The target is a bacterial EthD domain-containing protein.

Target sequence: MARFQIVVFTKAVDGRREELASWYDNQHIPDHLRVPGFVSGARHTVHKLDGPPQSPEWDFMAVYELEAEDPMTVIEEARRRLGTDDMPLSPALDMSLTLSVVATPVFSA

Starting nanobody, numbered sequentially along the chain: DVQLQESGGGLVQAGGSLRLSCAASGSISRMLVLGWWRQAPGKEREFVARILGNGLTELADSVKGRFTISIDSAENTLALQMNRLKPEDTAVYYCFAQRDGKYWGQGTQVTVSS

The predicted pose of the binder on its target:
């Protein structure tokens, strides 16, 4: 068993930021924690420090801790649930601006 | 309210191809879920393919490797490319979209002859 992180940057539809935050905390993160292999989840408010002009100004960063031999098995199950009654999406989410990465910890100081 | 209109259905021989299109009255790029379901006579409507607002796709096991779902943002259409069609693919195919609500098209008939 190894530890991985999934990091997701999201942006709300204009004027619906608080609705998106409420969905994250009360629905989306709990739904992910019901997927086997998800250990914990946290939502952060983010502000872009710098970067290419075309990169989005995201509102939130969600960080999930995973414990699995193969994180893609866990991720594929979450993807299968996404947008279903088991893991409903919020209309406050501008999903076209979502960025998701899987991270493997390899060094810490 | 979103209105969906399917096109591209028809009669095709087994092994052939068809491309279904679904035109939407609202911006298709703003949808959370876009997809295709189908219903054969006497059966329940079943999932075929979907694409999420972030570009993730899922296909039913029965059509993987044969069908491809895509969005044409310039045409504001959802497409289903169906290759290597089999008689069991015969059904009415429905376009589906979801954001605040769920919207279905009227359906287009696909008939695959042996």
């Amino acid at each position: 068993m190894a530890r991985f992180q999934i990091v997701v940057f999201t942006k709300a539809v204009d004027g619906r930021r608080e609705e998106l935050a409420s969905w994250y905390d009360n629905q989306h993160i709990p739904d992910h924690l019901r997927v086997p292999g998800f250990v914990s989840g946290a939502r952060h408010t983010v502000h872009k420090l710098d970067g290419p002009p075309q990169s989005p100004e995201w509102d939130f960063m969600a960080v999930y801790e995973l414990e699995a031999e193969d994180p893609m098995t866990v991720i594929e199950e979450a993807r299968r649930r996404l947008g279903t009654d088991d893991m409903p999406l919020s209309p406050a989410l501008d999903m076209s601006l979502t960025l998701s990465v899987v991270a493997t910890p390899v060094f810490s100081a | 309210d979103v209105q969906l209109q399917e096109s591209g259905g028809g009669l095709v021989q087994a092994g052939g191809s068809l491309r279904l299109s679904c035109a939407a009255s609202g911006s298709i790029s703003r949808m959370l879920v876009l997809g295709w379901w189908r219903q054969a006579p006497g059966k329940e409507r079943e999932f075929v393919a979907r694409i999420l607002g972030n570009g993730l796709t899922e296909l039913a096991d029965s059509v993987k490797g044969r069908f491809t779902i895509s969005i044409d943002s310039a045409e504001n259409t959802l497409a289903l490319q169906m290759n290597r069609l089999k008689p069991e693919d015969t059904a009415v195919y429905y376009c589906f979209a979801q954001r605040d609500g769920k919207y279905w098209g009227q359906g287009t008939q696909v008939t695959v002859s042996s």

All structures and binding effects described here come from computation, and none has been measured.

## Arg30 to Ser

Is Arg30 to Ser an upgrade over the starting design for binding?

Prediction: No, it's a sideways move. Neither side chain at this CDR1 position keeps steady contact with the target, so there is probably little to gain or lose. The binder's Leu32 picks up a contact with target Pro91, but the starting design remains the current lead.

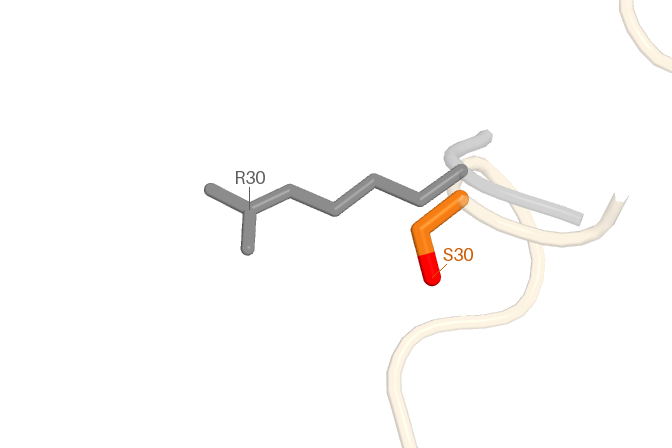
Arg30 to Ser, with no target residue near enough to draw; close-ups show the old side chain in gray, the new in orange and target residues in blue. Each close-up shows one of several predicted models, with close polar atoms joined by dashes; the text counts only contacts that most of the models share.

## Glu58 to Tyr

How does Glu58 to Tyr rate: better binder, worse binder, or equivalent?

Prediction: Better binder. In CDR2, the glutamate only grazes target Arg80, whereas tyrosine rests against it. An aromatic ring suits arginine's long chain and flat, charged tip, which may explain the gain. Elsewhere, binder Leu52 gains target Leu89, while binder Leu32 loses target Met95. This mutant becomes the current lead.

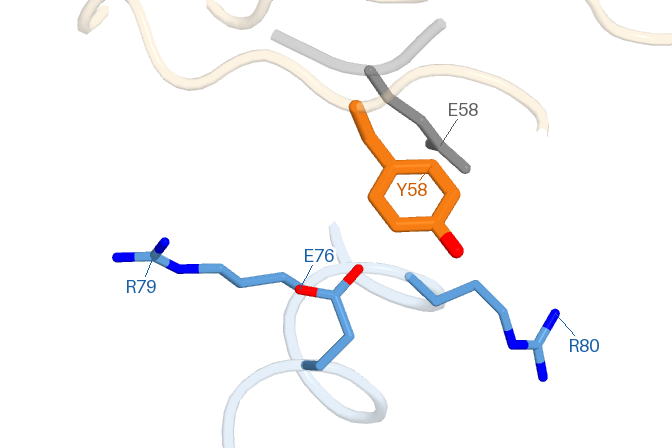
Glu58 to Tyr, with target Glu76, Arg79 and Arg80.

## Asn54 to Trp

Is the Asn54 to Trp mutant a weaker or stronger partner for the target?

Prediction: Apparently neither. The CDR2 asparagine lies against target Met95, while tryptophan spreads across Leu82, Leu89, Leu93, Met95 and Thr98. Binder Leu32 gains target Ser90 and Met95, and binder Leu52 loses Met95. Covering more of this hydrophobic patch brings no modelled advantage, and Asn54 stays.

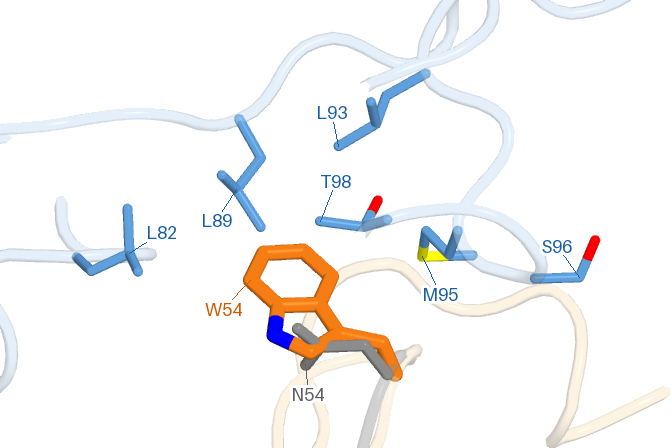
Asn54 to Trp, with target Leu82, Leu89, Leu93, Met95, Ser96 and Thr98.

## Gly53 to Leu

Does Gly53 to Leu upgrade the current lead's binding?

Prediction: No, it's a downgrade. This CDR2 glycine merely brushes target Met95 and Ser96. Leucine settles against Met95, and binder Leu32 and Arg99 add contacts with target Ser90 and Pro91, respectively. These gains do not explain the decline; perhaps the loop needs glycine's backbone freedom.

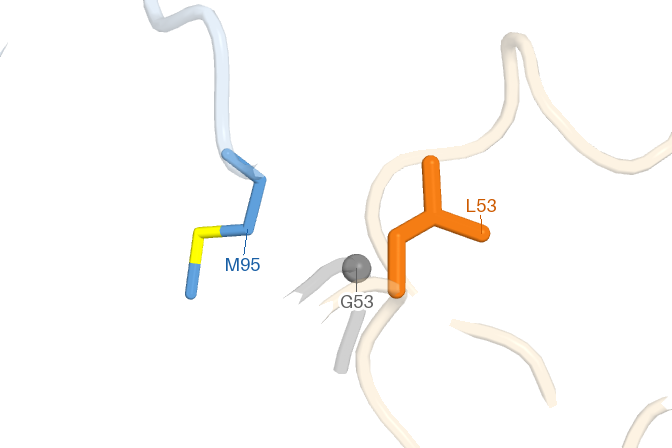
Gly53 to Leu, with target Met95.

## Leu32 to Glu

Does Leu32 to Glu make a better, worse or equivalent binder?

Prediction: Worse binder. The CDR1 leucine sits on target Leu89 and Pro91. Glutamate keeps both and adds Ser90, but it places a charge against largely nonpolar surface. The likely cost is shedding water without finding an opposite charge in return.

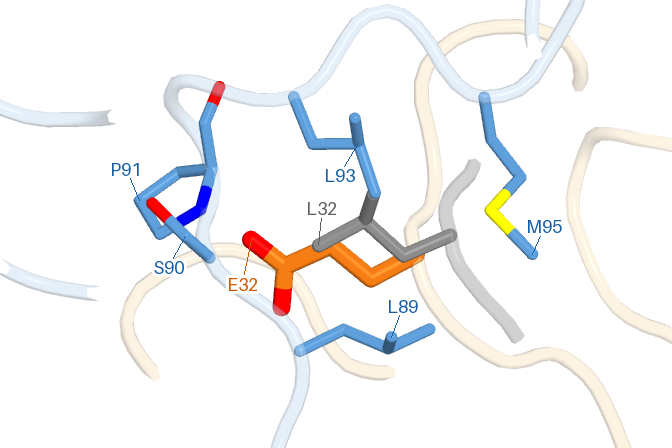
Leu32 to Glu, with target Leu89, Ser90, Pro91, Leu93 and Met95.

## Leu56 to Met

With Leu56 to Met, is the nanobody a weaker or stronger partner?

Prediction: Stronger, it appears. Both CDR2 side chains lean on target Arg79, so the visible differences lie around them. The backbone of binder Thr57 gains a hydrogen bond to Arg79, and binder Leu32 reaches target Ser90, although binder Arg50 gives up its bond to the backbone of target Leu82. Unbranched, flexible methionine may let the loop settle more comfortably. The current lead now carries Tyr58 and Met56.

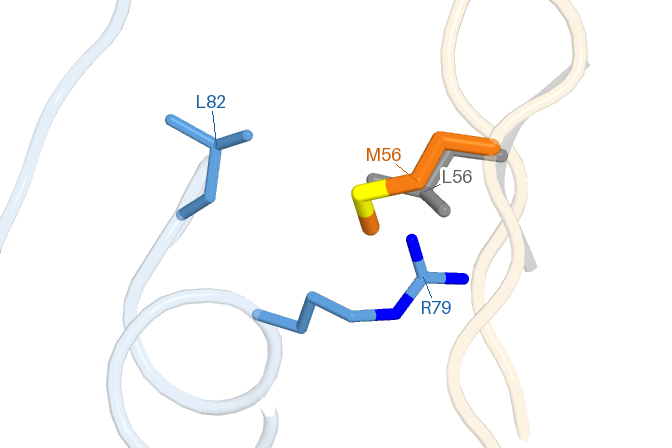
Leu56 to Met, with target Arg79 and Leu82.

## Arg99 to Tyr

Is Arg99 to Tyr an upgrade for binding?

Prediction: No, it's a sideways move. In the starting design, this CDR3 arginine lies near the like charge of target Arg16 and hydrogen-bonds to the backbone of Pro91. In the current lead it only skims Pro91, as does tyrosine. Such marginal contact probably makes the choice unimportant, and Arg99 stays.

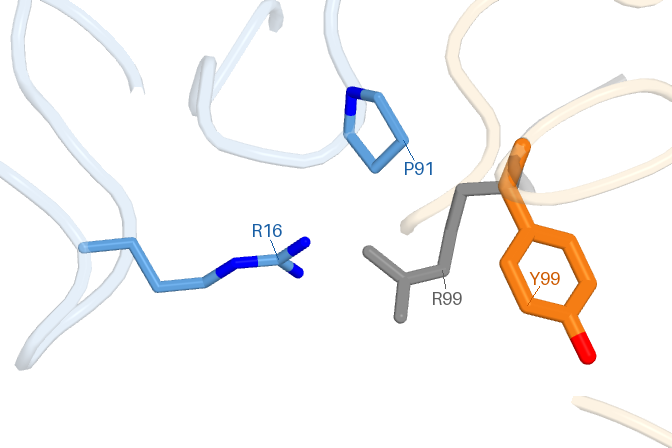
Arg99 to Tyr, with target Arg16 and Pro91.

## Arg50 to Tyr

What about Arg50 to Tyr: better binder, worse binder, or equivalent?

Prediction: A much worse binder. The CDR2 arginine hydrogen-bonds to the backbone of target Arg80. In the mutant that bond is gone, tyrosine lies against target Met95, and the nanobody docks differently. This suggests that arginine's reach and hydrogen-bond donors help fix the binder's orientation.

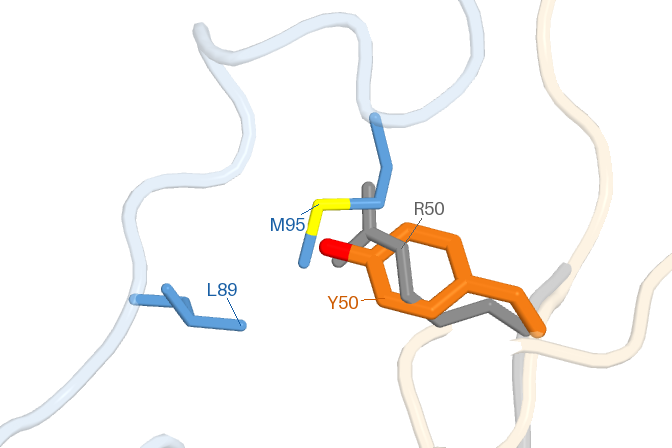
Arg50 to Tyr, with the old binder laid onto the new pose and target Leu89 and Met95 drawn.

## Gly53 to Asn

Does Gly53 to Asn give the target a weaker or stronger partner?

Prediction: Much weaker, it appears. Glycine lightly touches target Met95 and Ser96, and asparagine lightly touches only Met95. Binder Arg50 regains its bond to the backbone of target Leu82, but binder Tyr58 loses target Arg79. With both leucine and asparagine disfavored, a plausible reading is that a side chain here disturbs how CDR2 sits.

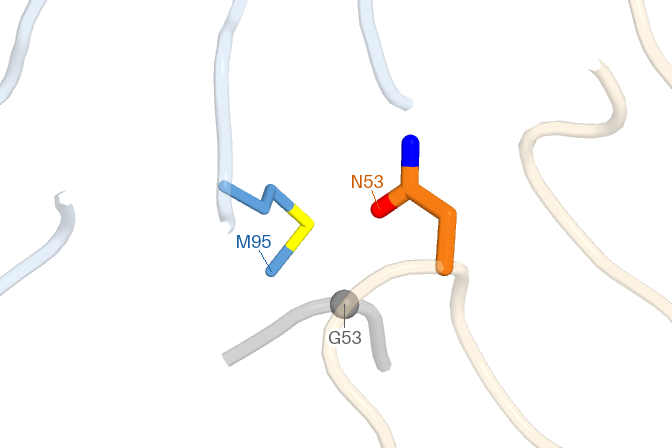
Gly53 to Asn, with target Met95.

## Tyr58 to Arg

Would Tyr58 to Arg be an upgrade over the current lead?

Prediction: No, it's a large downgrade. In the current lead, tyrosine covers target Arg79 and Arg80; arginine keeps only Arg80. Binder Leu32 also loses target Ser90, binder Val33 loses target Gly83, and binder Arg50 loses its bond to the Arg80 backbone. A positive charge beside two target arginines probably causes repulsion that loosens the wider interface.

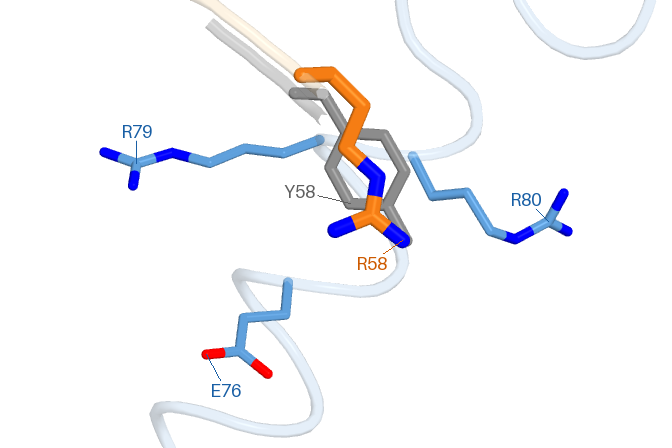
Tyr58 to Arg, with target Glu76, Arg79 and Arg80.

## Leu32 to Trp

Is the Leu32 to Trp mutant a better, worse or equivalent binder?

Prediction: A far worse binder. Leucine now rests on target Leu89 and Ser90, whereas tryptophan lies on Ser90 and Pro91 and loses Leu89. The large ring may not fit where leucine does. Together with the glutamate result, this suggests that both size and nonpolar character matter here.

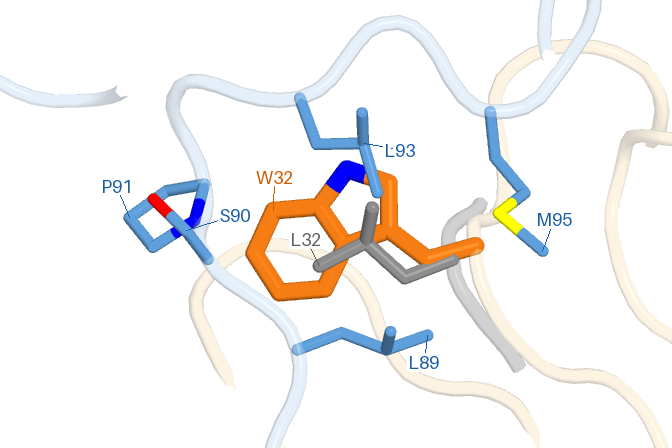
Leu32 to Trp, with target Leu89, Ser90, Pro91, Leu93 and Met95.

## Asp100 to Pro

Is the Asp100 to Pro mutant a weaker or stronger partner?

Prediction: Weaker, it appears. Both residues at this CDR3 position sit against target Pro91, so the contacts offer no explanation. Proline restricts the backbone and removes a polar side chain, and either change could be responsible.

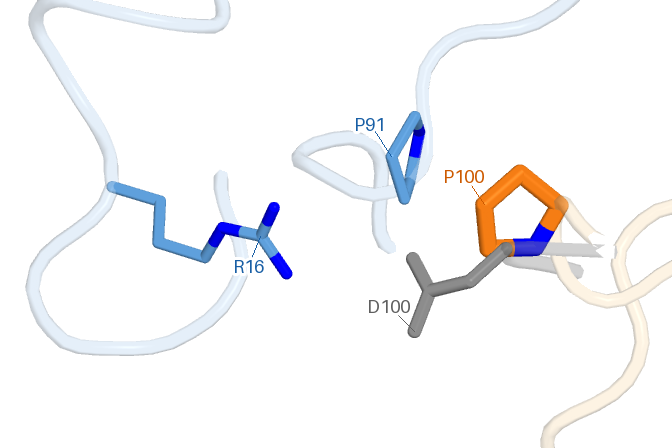
Asp100 to Pro, with target Arg16 and Pro91.

## Asn54 to Val

Does Asn54 to Val count as an upgrade for binding?

Prediction: No, it's a steep downgrade. In the current lead, Asn54 touches target Met95 and Thr98, makes a backbone-to-backbone hydrogen bond with Met95, and bonds to the backbone of Thr98. Valine keeps only the packing against Met95. Binder Leu52 also loses Met95, and binder Thr57 loses its bond to target Arg79. Short, branched valine seems to offer neither asparagine's hydrogen bonding nor the broad coverage that may have compensated with tryptophan in an earlier lead.

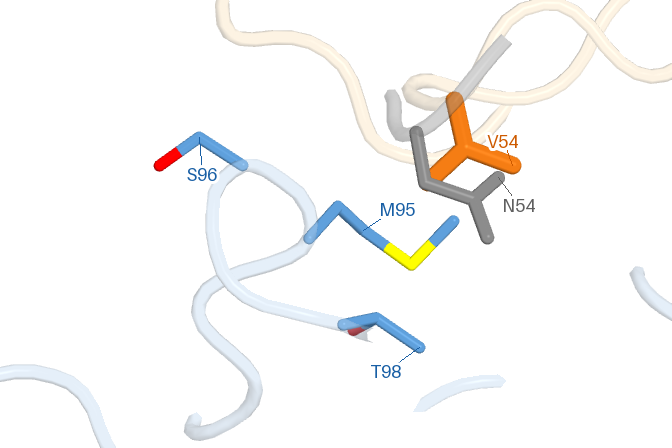
Asn54 to Val, with target Met95, Ser96 and Thr98.

## Asp100 to Glu

Where does Asp100 to Glu fall: better binder, worse binder, or equivalent?

Prediction: Equivalent. The longer glutamate keeps the contact with target Pro91 and forms a salt bridge with target Arg16, which aspartate makes in the starting design but not in the current lead. Water may compete for these charges, leaving little net benefit. Asp100 stays.

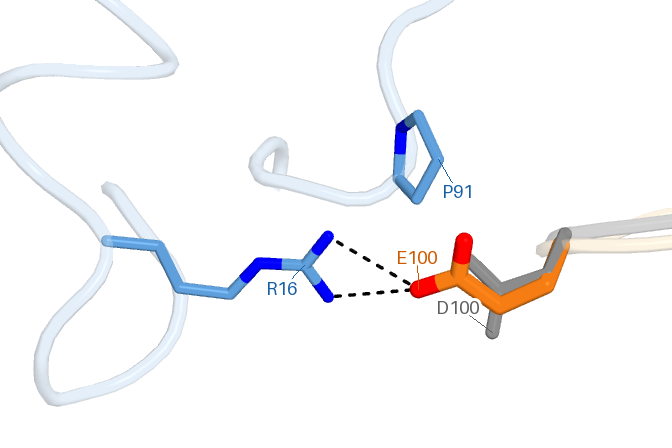
Asp100 to Glu, with target Arg16 and Pro91.

## Asp100 to Asn

Does Asp100 to Asn make the nanobody a weaker or stronger partner?

Prediction: Apparently neither. Asparagine has roughly aspartate's shape without its charge, and it rests on target Pro91 as before. The charge thus looks dispensable, so losing it is unlikely to explain the proline result. The current lead is unchanged.

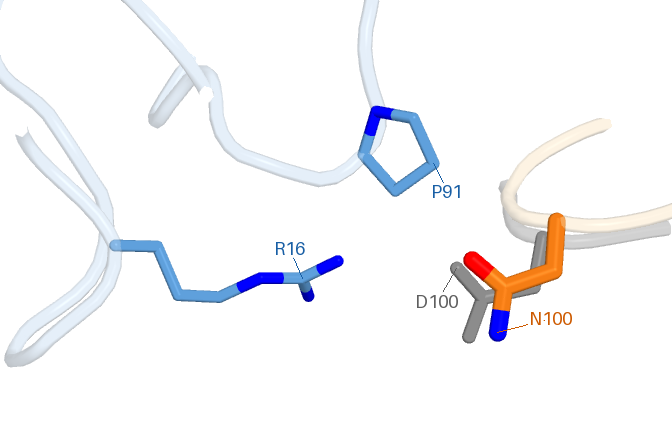
Asp100 to Asn, with target Arg16 and Pro91.

## Tyr58 to Trp

Is Tyr58 to Trp an upgrade over the current lead?

Prediction: No, it's a sideways move. Tryptophan keeps tyrosine's contacts with target Arg79 and Arg80 and extends to Glu76, while binder Arg50 recovers its bond to the backbone of target Leu82. Either aromatic ring seems to satisfy the arginine pair, with no modelled reward for the larger one. Tyr58 stays.

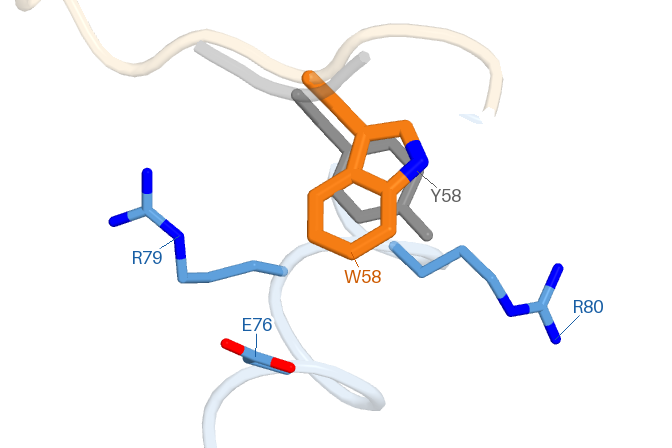
Tyr58 to Trp, with target Glu76, Arg79 and Arg80.

## Val33 to Gly

Does Val33 to Gly yield a better, worse or equivalent binder?

Prediction: Worse binder. The CDR1 valine sits against target Gly83, while glycine makes no lasting contact. Binder Arg50 again bonds to the backbone of target Leu82, but that does not rescue the mutant. Removing the side chain probably leaves a gap and may loosen CDR1, so Val33 stays.

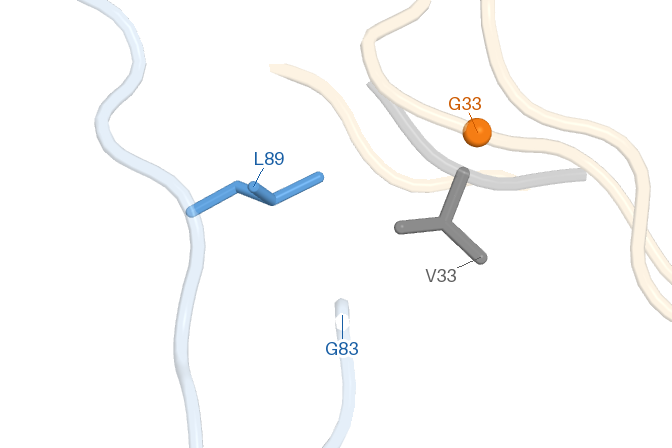
Val33 to Gly, with target Gly83 and Leu89.

## What the target wants

The best design carries Glu58 to Tyr and Leu56 to Met. It is predicted to bind far better than the starting nanobody, and its interface is modelled with confidence.

Final sequence: DVQLQESGGGLVQAGGSLRLSCAASGSISRMLVLGWWRQAPGKEREFVARILGNGMTYLADSVKGRFTISIDSAENTLALQMNRLKPEDTAVYYCFAQRDGKYWGQGTQVTVSS

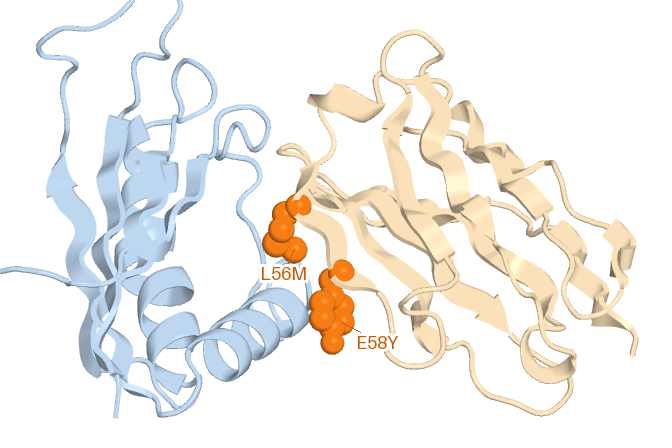
The final complex, with the target in pale blue, the binder in pale orange and the side chains that differ from the start as orange spheres.

CDR2 carries most of the modelled interface. Against the target's helical Arg79 and Arg80, the predictions favor an aromatic ring at binder position 58, either Tyr or Trp, and Met over Leu at 56. They also favor keeping Arg50, which bonds to the Arg80 backbone.

Along the target's loops, binder Leu52 covers Leu82, Leu89 and Met95, though it is never varied. Beside it, the predictions favor glycine at 53 and Asn54, which hydrogen-bonds to the backbone of target Met95 and Thr98; Trp54 is comparable in an earlier lead. In CDR1, they favor medium-sized nonpolar side chains, with Leu32 on target Leu89 and Ser90, and Val33 on target Gly83.

The binder's edges look more forgiving: position 30 accepts Ser, 99 accepts Tyr, and 100 accepts Glu or Asn. Binder Lys64 in the framework and Lys102 in CDR3 form salt bridges with target Glu76 and Asp85, respectively, but their value is untested.

The predictions argue against positive charge at binder position 58, Tyr at 50, Leu or Asn at 53, Val at 54, Glu or Trp at 32, Gly at 33 and Pro at 100. They favor side chains that suit the local shape and chemistry over those that simply touch more of the target.